Biochemist: Which surface does this antibody Fv cover on its target, a GCN5-related N-acetyltransferase from Flavobacteriales?

The target is: MEIRIELQENDQQKEFFLYDGDKKIGELTFSVKDGYMIINHTGVNVEYRGQGLAEKLVLKGIDYAKENNLKIRPYCSYVSNYMMKHPEYQDIL

The starting Fv is: VH: QVQLVQSGAEVKKPGSSVKVSCKASGGSINDDPINWVRQAPGQGLEWMGGIIAVYGRTNYAQKFQGRVTITADKSTSTAYMELSSLRSEDTAVYYCARPAEYDPSSGELKLVWGQGTTVTVSS VL: QSVLTQPPSASGTPGQRVTISCSGSSSNGGIPFINWYQQLPGTAPKLLIYDNDDRLSGVPDRFSGSKSGTSASLAISGLQSEDEADYYCAADDFVILGPVFGGGIKLTVL

A model of the two together, with the target as the first chain:
């Protein structure tokens, strides 16, 4: 298993794609508005779940927000619940 | 498509309790919070509290702390709000709602509210 | 904690433009994003505008939102009789995981 995460952009949205080799197996979808990283979706293909891969996507998103001096607005229940369980991220909400 | 369906209208006496149910149906169960909001006649919307069932976490508005209990049964996808020591000013429509969440299939933000449950408190 | 304040009422005549206001603050700074809800009599609220100015599909483009500093506005151009409703500004508080509502504005179409 050769896991990597790549940023893809278009005019309206950005995505972190999760790959196993050449196979896309997940994504985190977001936009940037008014100093916020607005996270709309986080998903991992069902056959890859239970391996901590969705967490890798969320951590990549949090790193992106910190690197770009953004706060996070989580319109995605996975990210919202993750950040609620980890109070060290409360200051970037 | 997920829908929130609430229990029917209730008439209660002062000093009693009411328990309103809110069942999620028409889609997969997820771990989203369920919030309770009420609206008394001629008044605005008022958040009462919420629950995240998978974590067993509740949060209550200070006004209702001690009188409201919010619970959930994940096996039936049903949340409950119980308000005790009812007074006439508790006469209201009670709504359950999910937080705003982006729906990737429609490409837009979605808000899901139940149809409302009228609770009337009178002697 | 966040506080959202709206005047209690507003009015206009068909075809006019009306602006509905909301002001808000938080003890940790301003409230960055305001949502707007429409509540027709006897119905649950419907989301019109989210994140200050993003209109949901199916909402007529005569509804527009804006925000400047602590003040947010919902503008309705070409006012129609069916626009008579209560309008709420709101913010999601991701710390308490619940919404904060303004007191609501009753819009009357004369």
């Amino acid at each position: 298993m050769e896991i990597r995460i790549e940023l893809q952009e278009n005019d309206q949205q950005k995505e972190f794609f999760l790959y196993d080799g050449d196979k896309k197996i997940g994504e985190l979808t977001f936009s940037v508005k008014d100093g916020y990283m607005i996270i709309n979706h986080t998903g991992v293909n069902v056959e890859y779940r239970g391996q901590g891969l969705a967490e890798k996507l969320v951590l990549k998103g949090i790193d992106y927000a910190k690197e770009n001096n953004l706060k996070i607005r989580p319109y995605c229940s996975y990210v919202s619940n993750y950040m609620m369980k980890h109070p060290e991220y409360q200051d970037i909400l | 498509q997920v829908q929130l369906v609430q229990s029917g209208a209730e008439v209660k006496k002062p000093g009693s309790s009411v328990k309103v149910s809110c069942k999620a149906s028409g889609g997969s169960i997820n771990d989203d919070p369920i919030n309770w909001v009420r609206q008394a006649p001629g008044q605005g919307l008022e958040w009462m509290g919420g629950i995240i069932a998978v974590y067993g976490r509740t949060n209550y508005a200070q006004k209702f702390q001690g009188r409201v209990t919010i619970t959930a049964d994940k096996s039936t996808s049903t949340a409950y709000m119980e308000l005790s020591s009812l007074r006439s000013e508790d006469t209201a429509v009670y709504y359950c709602a999910r937080p705003a969440e982006y729906d990737p299939s429609s490409g837009e933000l979605k808000l899901v509210w139940g149809q409302g449950t009228t609770v009337t408190v009178s002697s | 904690q966040s506080v959202l304040t709206q005047p209690p009422s507003a009015s206009g005549t068909p075809g006019q433009r009306v602006t509905i206001s909301c002001s808000g603050s938080s003890s940790n700074g301003g409230i960055p994003f305001i949502n707007w809800y429409q509540q027709l009599p006897g119905t649950a609220p419907k989301l019109l505008i989210y994140d200050n100015d993003d209109r949901l599909s199916g909402v007529p483009d005569r509804f527009s939102g804006s925000k400047s500093g602590t003040s947010a506005s919902l503008a309705i151009s070409g006012l129609q009789s069916e626009d008579e409703a209560d309008y709420y500004c709101a913010a999601d508080d991701f710390v308490i995981l619940g919404p904060v509502f303004g007191g609501g504005i009753k819009l009357t179409v004369l």

Structural biologist: It covers several strands, their adjoining loops and a neighbouring helix. All structures and outcomes here are computed predictions, plausible but unconfirmed by measurement. Numbering is sequential along each chain. Binder residues carry VH or VL, and the rest are the target's. Each round edits the parent, the best design so far.

Biochemist: What does D to S at position 32 of VH do?

Structural biologist: It is expected to make little difference. The aspartate grazes S77, and serine grazes S77 and N81. The binder shifts, bringing VH A100 against Y75 and VL V95 against L93, without net benefit. The parent stays.

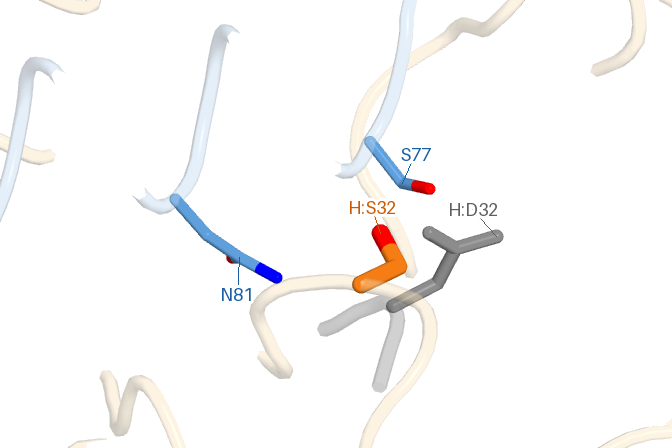
D to S at VH position 32 near S77 and N81, with the old side chain gray, the new orange and target residues blue. In every panel, a dashed line is a polar contact in that particular model; the discussion ignores those that don't recur across predictions.

Biochemist: And V to R at position 95 of VL?

Structural biologist: No real change is expected, so it is set aside. Arginine reaches Q90 and L93, where valine has no lasting contact, and VH gains hydrogen bonds to N81 and M84. Extra contacts need not improve a design.

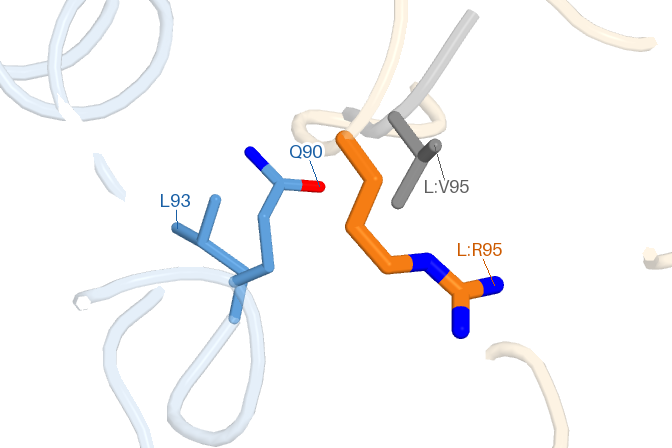
V to R at VL position 95, with Q90 and L93.

Biochemist: What about VH D to Y at position 32, I to F at 52 and Y to H at 102?

Structural biologist: Together they are expected to hurt badly, and are dropped. In the parent, VH D32 brushes S77, VH I52 has no stable contact and VH Y102 rests on N40. The variant cannot be placed reliably, so the cause is unclear.

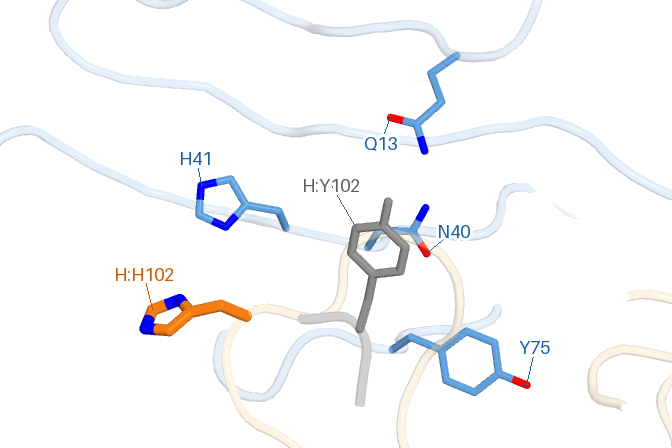
Y to H at VH position 102, overlaid on the parent's pose near N40 and Y75.

Biochemist: Suppose VH takes E to I at position 101, and VL F to E at 33?

Structural biologist: That is expected to hurt, so the parent stands. VH E101 has no steady partner, but VL F33 lies against K33, Y36, I38 and R73. The new arrangement is uncertain, though a carboxylate may suit that partly hydrophobic patch poorly.

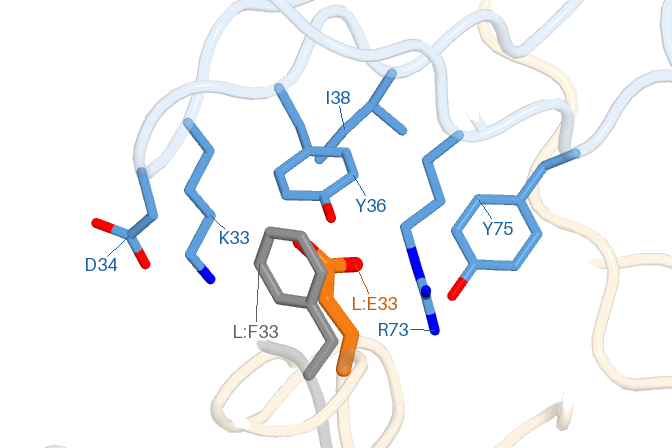
F to E at VL position 33, overlaid on the parent's pose near Y36, I38 and R73.

Biochemist: And just E to L at position 101 of VH?

Structural biologist: It is expected to be neutral and is not kept. Leucine adds nonpolar contact with Y75, apparently worth little here.

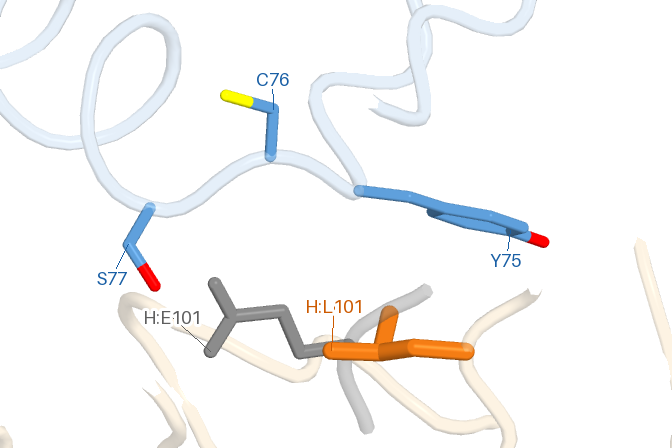
E to L at VH position 101, beside Y75.

Biochemist: E to T at the same position?

Structural biologist: Again no appreciable effect is expected, and glutamate stays. Threonine also meets Y75. The binder moves, gaining VH hydrogen bonds to N81 and M84 while VL F94 leaves R73.

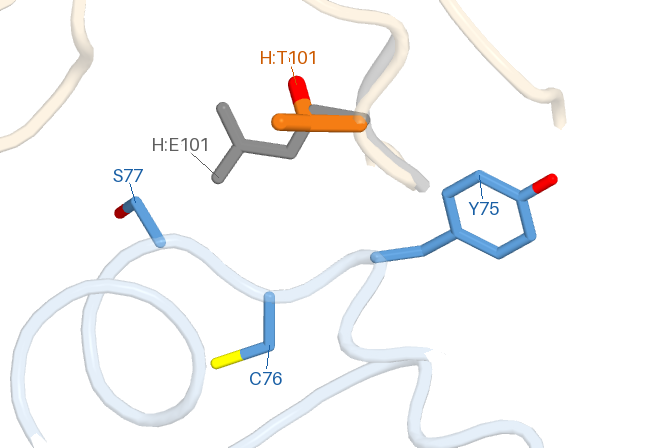
E to T at VH position 101, beside Y75.

Biochemist: How about VH R to W at position 57, E to W at 101 and Y to E at 102?

Structural biologist: This set is expected to hurt and is discarded. It replaces the side chains touching M84 and N40 and adds bulk at VH position 101. Without a dependable pose, no single edit can be blamed.

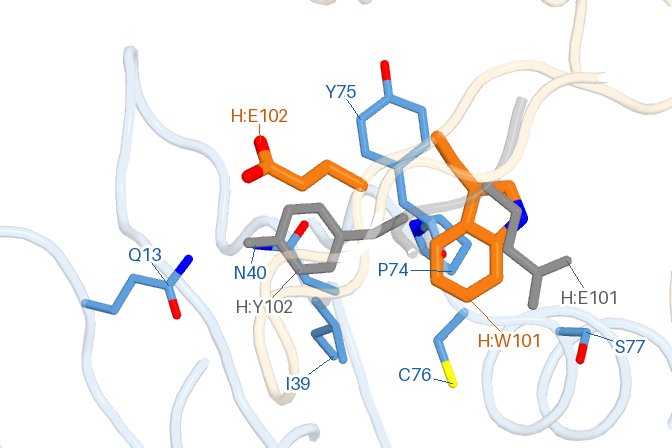
VH Y to E at position 102 and E to W at 101, overlaid on the parent's pose near N40 and Y75.

Biochemist: And VH R to L at position 57, with VL N to V at 35 and D to Y at 53?

Structural biologist: They are expected to hurt severely, so none stays. In the parent, VH R57 touches M84, VL N35 has no regular contact and VL D53 forms a salt bridge with K33. Losing that charge pair may matter, but the variant's placement is unresolved.

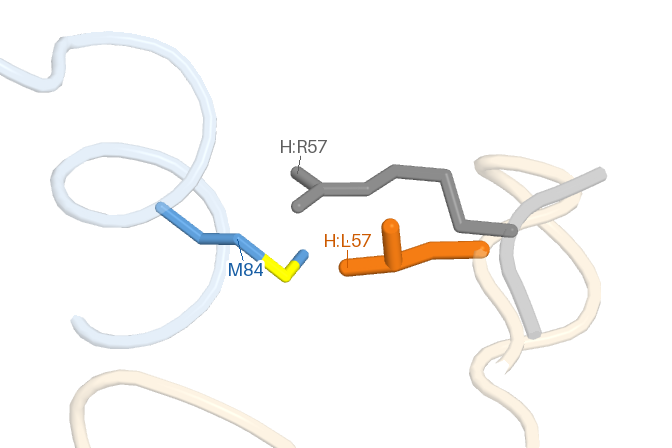
R to L at VH position 57, overlaid on the parent's pose near M84.

Biochemist: What of VH A to G at position 100 and Y to Q at 102?

Structural biologist: The pair is expected neither to help nor to hurt, leaving the parent in place. The pose shifts, glycine gives up a faint touch on Y75, and glutamine still meets N40, suggesting that contact needs no ring.

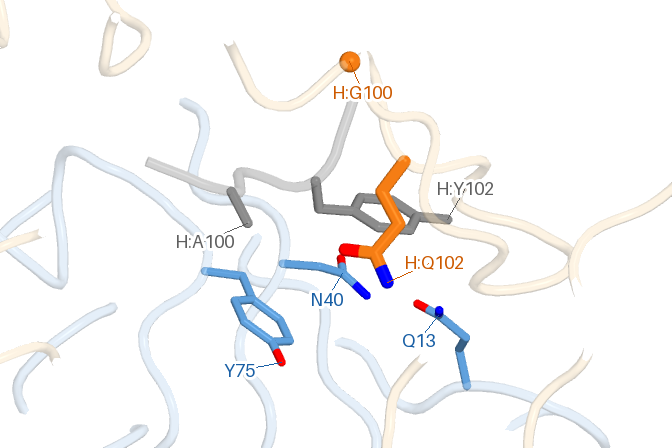
VH Y to Q at position 102 and A to G at 100, with N40 and Y75.

Biochemist: Next, VH Y to S at position 55, with VL F to P at 33 and N to Y at 52?

Structural biologist: These are expected to hurt and are left behind. VL N52 only skims D34, but the edits remove the rings lying on N81 and on the Y36 and I38 patch. Lost packing is plausible, though no clear pose emerges.

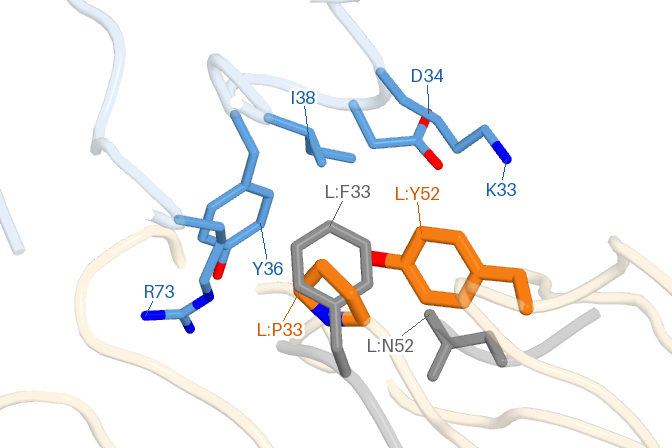
VL F to P at position 33 and N to Y at 52, with D34, Y36 and I38.

Biochemist: And VH I to F at position 52, with VL D to Y at 54?

Structural biologist: The combination is expected to hurt greatly and is rejected. Tyrosine cannot keep the salt bridge from VL D54 to K33. However, VH F52 also appears in an earlier large setback, and with no trustworthy pose either could be responsible.

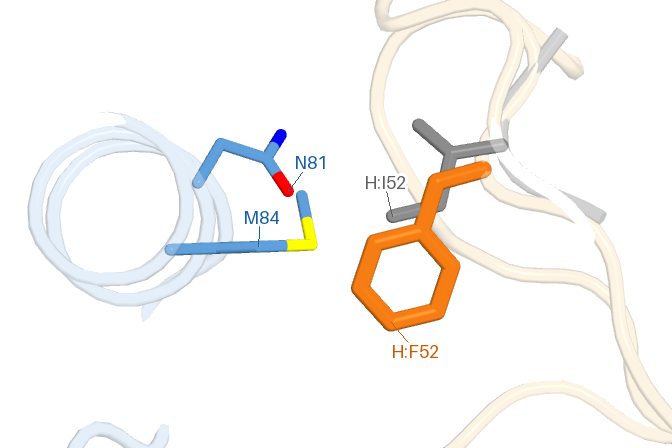
I to F at VH position 52, overlaid on the parent's pose near N81 and M84.

Biochemist: What about VL F to L at position 33 and V to R at 95?

Structural biologist: This pair is expected to help, and makes the new parent. Leucine loses K33 but keeps Y36, I38 and R73, preserving nonpolar cover, while arginine reaches Q90 and L93. The binder shifts, adding hydrogen bonds from VL N52 to D34 and VH R57 to the M84 backbone. Since the arginine alone is neutral, the leucine or the combination probably matters.

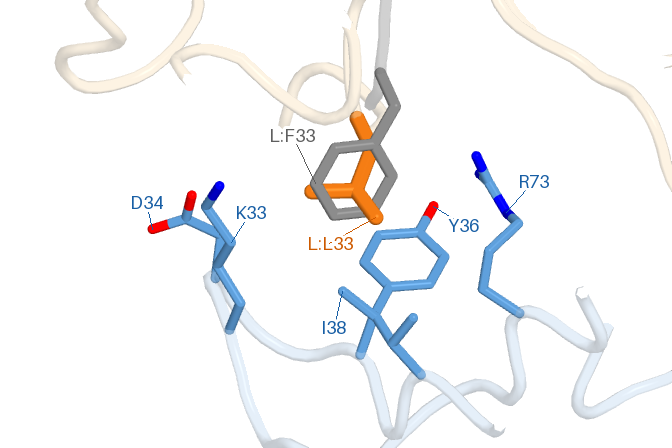
F to L at VL position 33, with Y36, I38 and R73.

Biochemist: On that parent, E to G at position 101 of VH?

Structural biologist: Little change is expected, so it is not adopted. Both residues brush Y75. Elsewhere, VH Y55 trades K85 for S77 and Y78, and a backbone hydrogen bond forms to S77 as one to Y75 disappears.

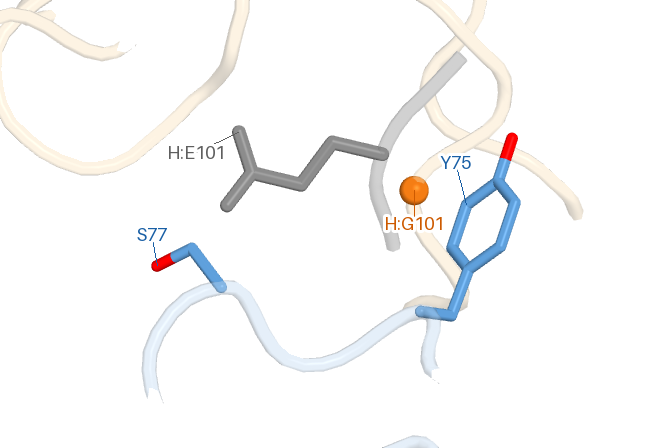
E to G at VH position 101, with Y75 and S77.

Biochemist: And V to I at position 54 of VH?

Structural biologist: It is expected to leave things level, and valine stays. Neither side chain engages the target consistently.

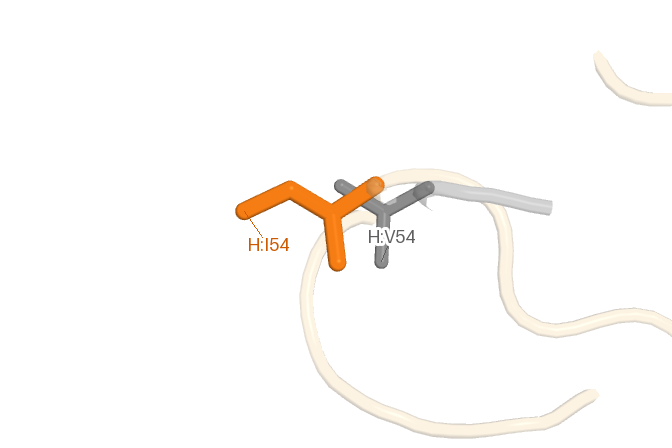
V to I at VH position 54, with no target residue close enough to draw.

Biochemist: What of VH T to I at position 58 and L to T at 109, with VL R to V at 95?

Structural biologist: They are expected to hurt, so the parent holds. VH position 58 makes no steady contact either way, VH T109 loses Y75, and VL V95 leaves L93 and only skims Q90. Hydrogen bonds to M84 and Y75 also go, despite new contacts with S77 and Y78. Valine's shorter reach may contribute, but is not isolated.

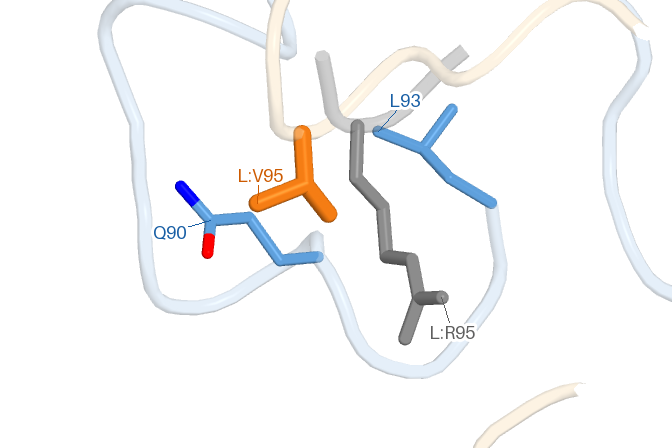
R to V at VL position 95, with Q90 and L93.

Biochemist: And G to R at position 30 of VL?

Structural biologist: This edit is expected to help and is carried forward. Where glycine offers no lasting contact, arginine lies along Y36 and K71 and hydrogen bonds to N69 and the backbones of G35 and N69. Nearby, VL N28 bonds to the L93 backbone, and the VL I31 backbone to Y36. This network presumably outweighs repulsion from the positive K71.

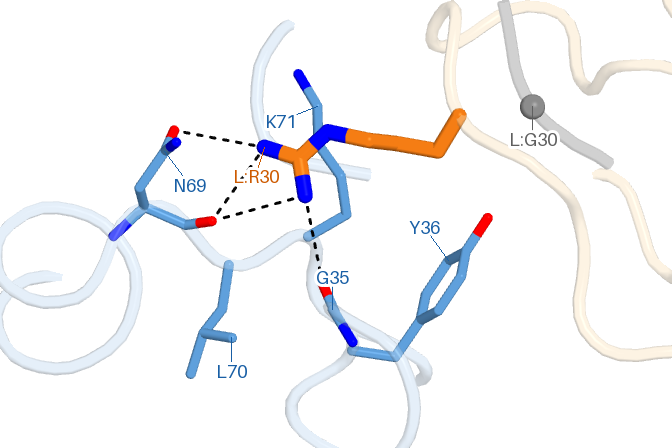
G to R at VL position 30 near G35, N69 and K71, with the old binder overlaid on the new pose.

Biochemist: How about VH D to N at position 31, E to G at 101 and L to G at 109?

Structural biologist: Together they are expected to help, and all are kept. The backbone hydrogen bond at VH position 31 moves from N81 to S77. The glycines relinquish Y75, which gains a hydrogen bond from VL D92. VH Y55 moves from K85 to S77, VH R57 switches its hydrogen bond from M84 to N81, and VH I52 leaves M84. Smaller side chains may let the loops resettle, but no edit earns individual credit.

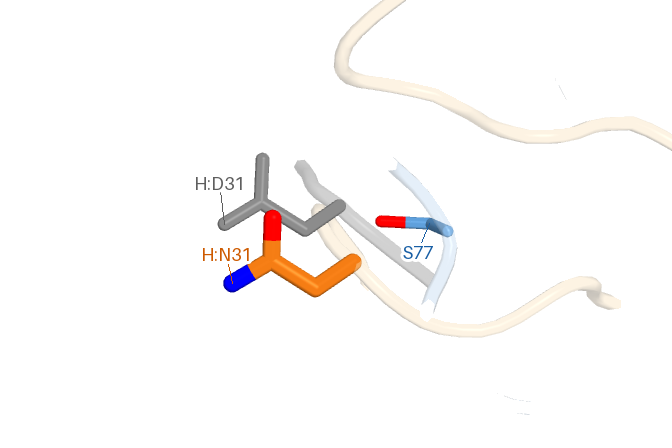
D to N at VH position 31 near S77, with the old binder overlaid on the new pose.

Biochemist: Which design is best overall?

Structural biologist: The one carrying VH N31, G101 and G109 with VL R30, L33 and R95. It is predicted to be far better than the start, with moderate confidence in its interface.

Its sequence is: VH: QVQLVQSGAEVKKPGSSVKVSCKASGGSINNDPINWVRQAPGQGLEWMGGIIAVYGRTNYAQKFQGRVTITADKSTSTAYMELSSLRSEDTAVYYCARPAGYDPSSGEGKLVWGQGTTVTVSS VL: QSVLTQPPSASGTPGQRVTISCSGSSSNGRIPLINWYQQLPGTAPKLLIYDNDDRLSGVPDRFSGSKSGTSASLAISGLQSEDEADYYCAADDFRILGPVFGGGIKLTVL

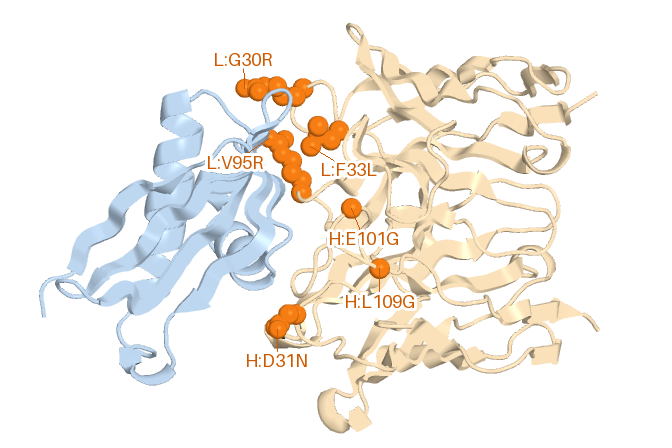
The whole final complex, with the target pale blue, the binder pale orange and side chains that differ from the start as orange spheres.

Biochemist: So what does this target want from a binder?

Structural biologist: The predictions favor a long hydrogen bond donor, arginine, at VL position 30, reaching G35 and N69. They favor a hydrophobic side chain at VL position 33 against Y36 and I38, best as leucine paired with VL R95 near L93. VL D53 and D54 supply acids for K33, VL F94 and VH Y55 lay rings on Y75 and the helix respectively, and VH R57 meets N81 and M84. VH position 101 tolerates varied side chains.

They disfavor replacing those acids with tyrosine, glutamate or proline at VL position 33, phenylalanine at VH position 52, and hydrophobic replacements for VH R57, although each warning comes from combined edits.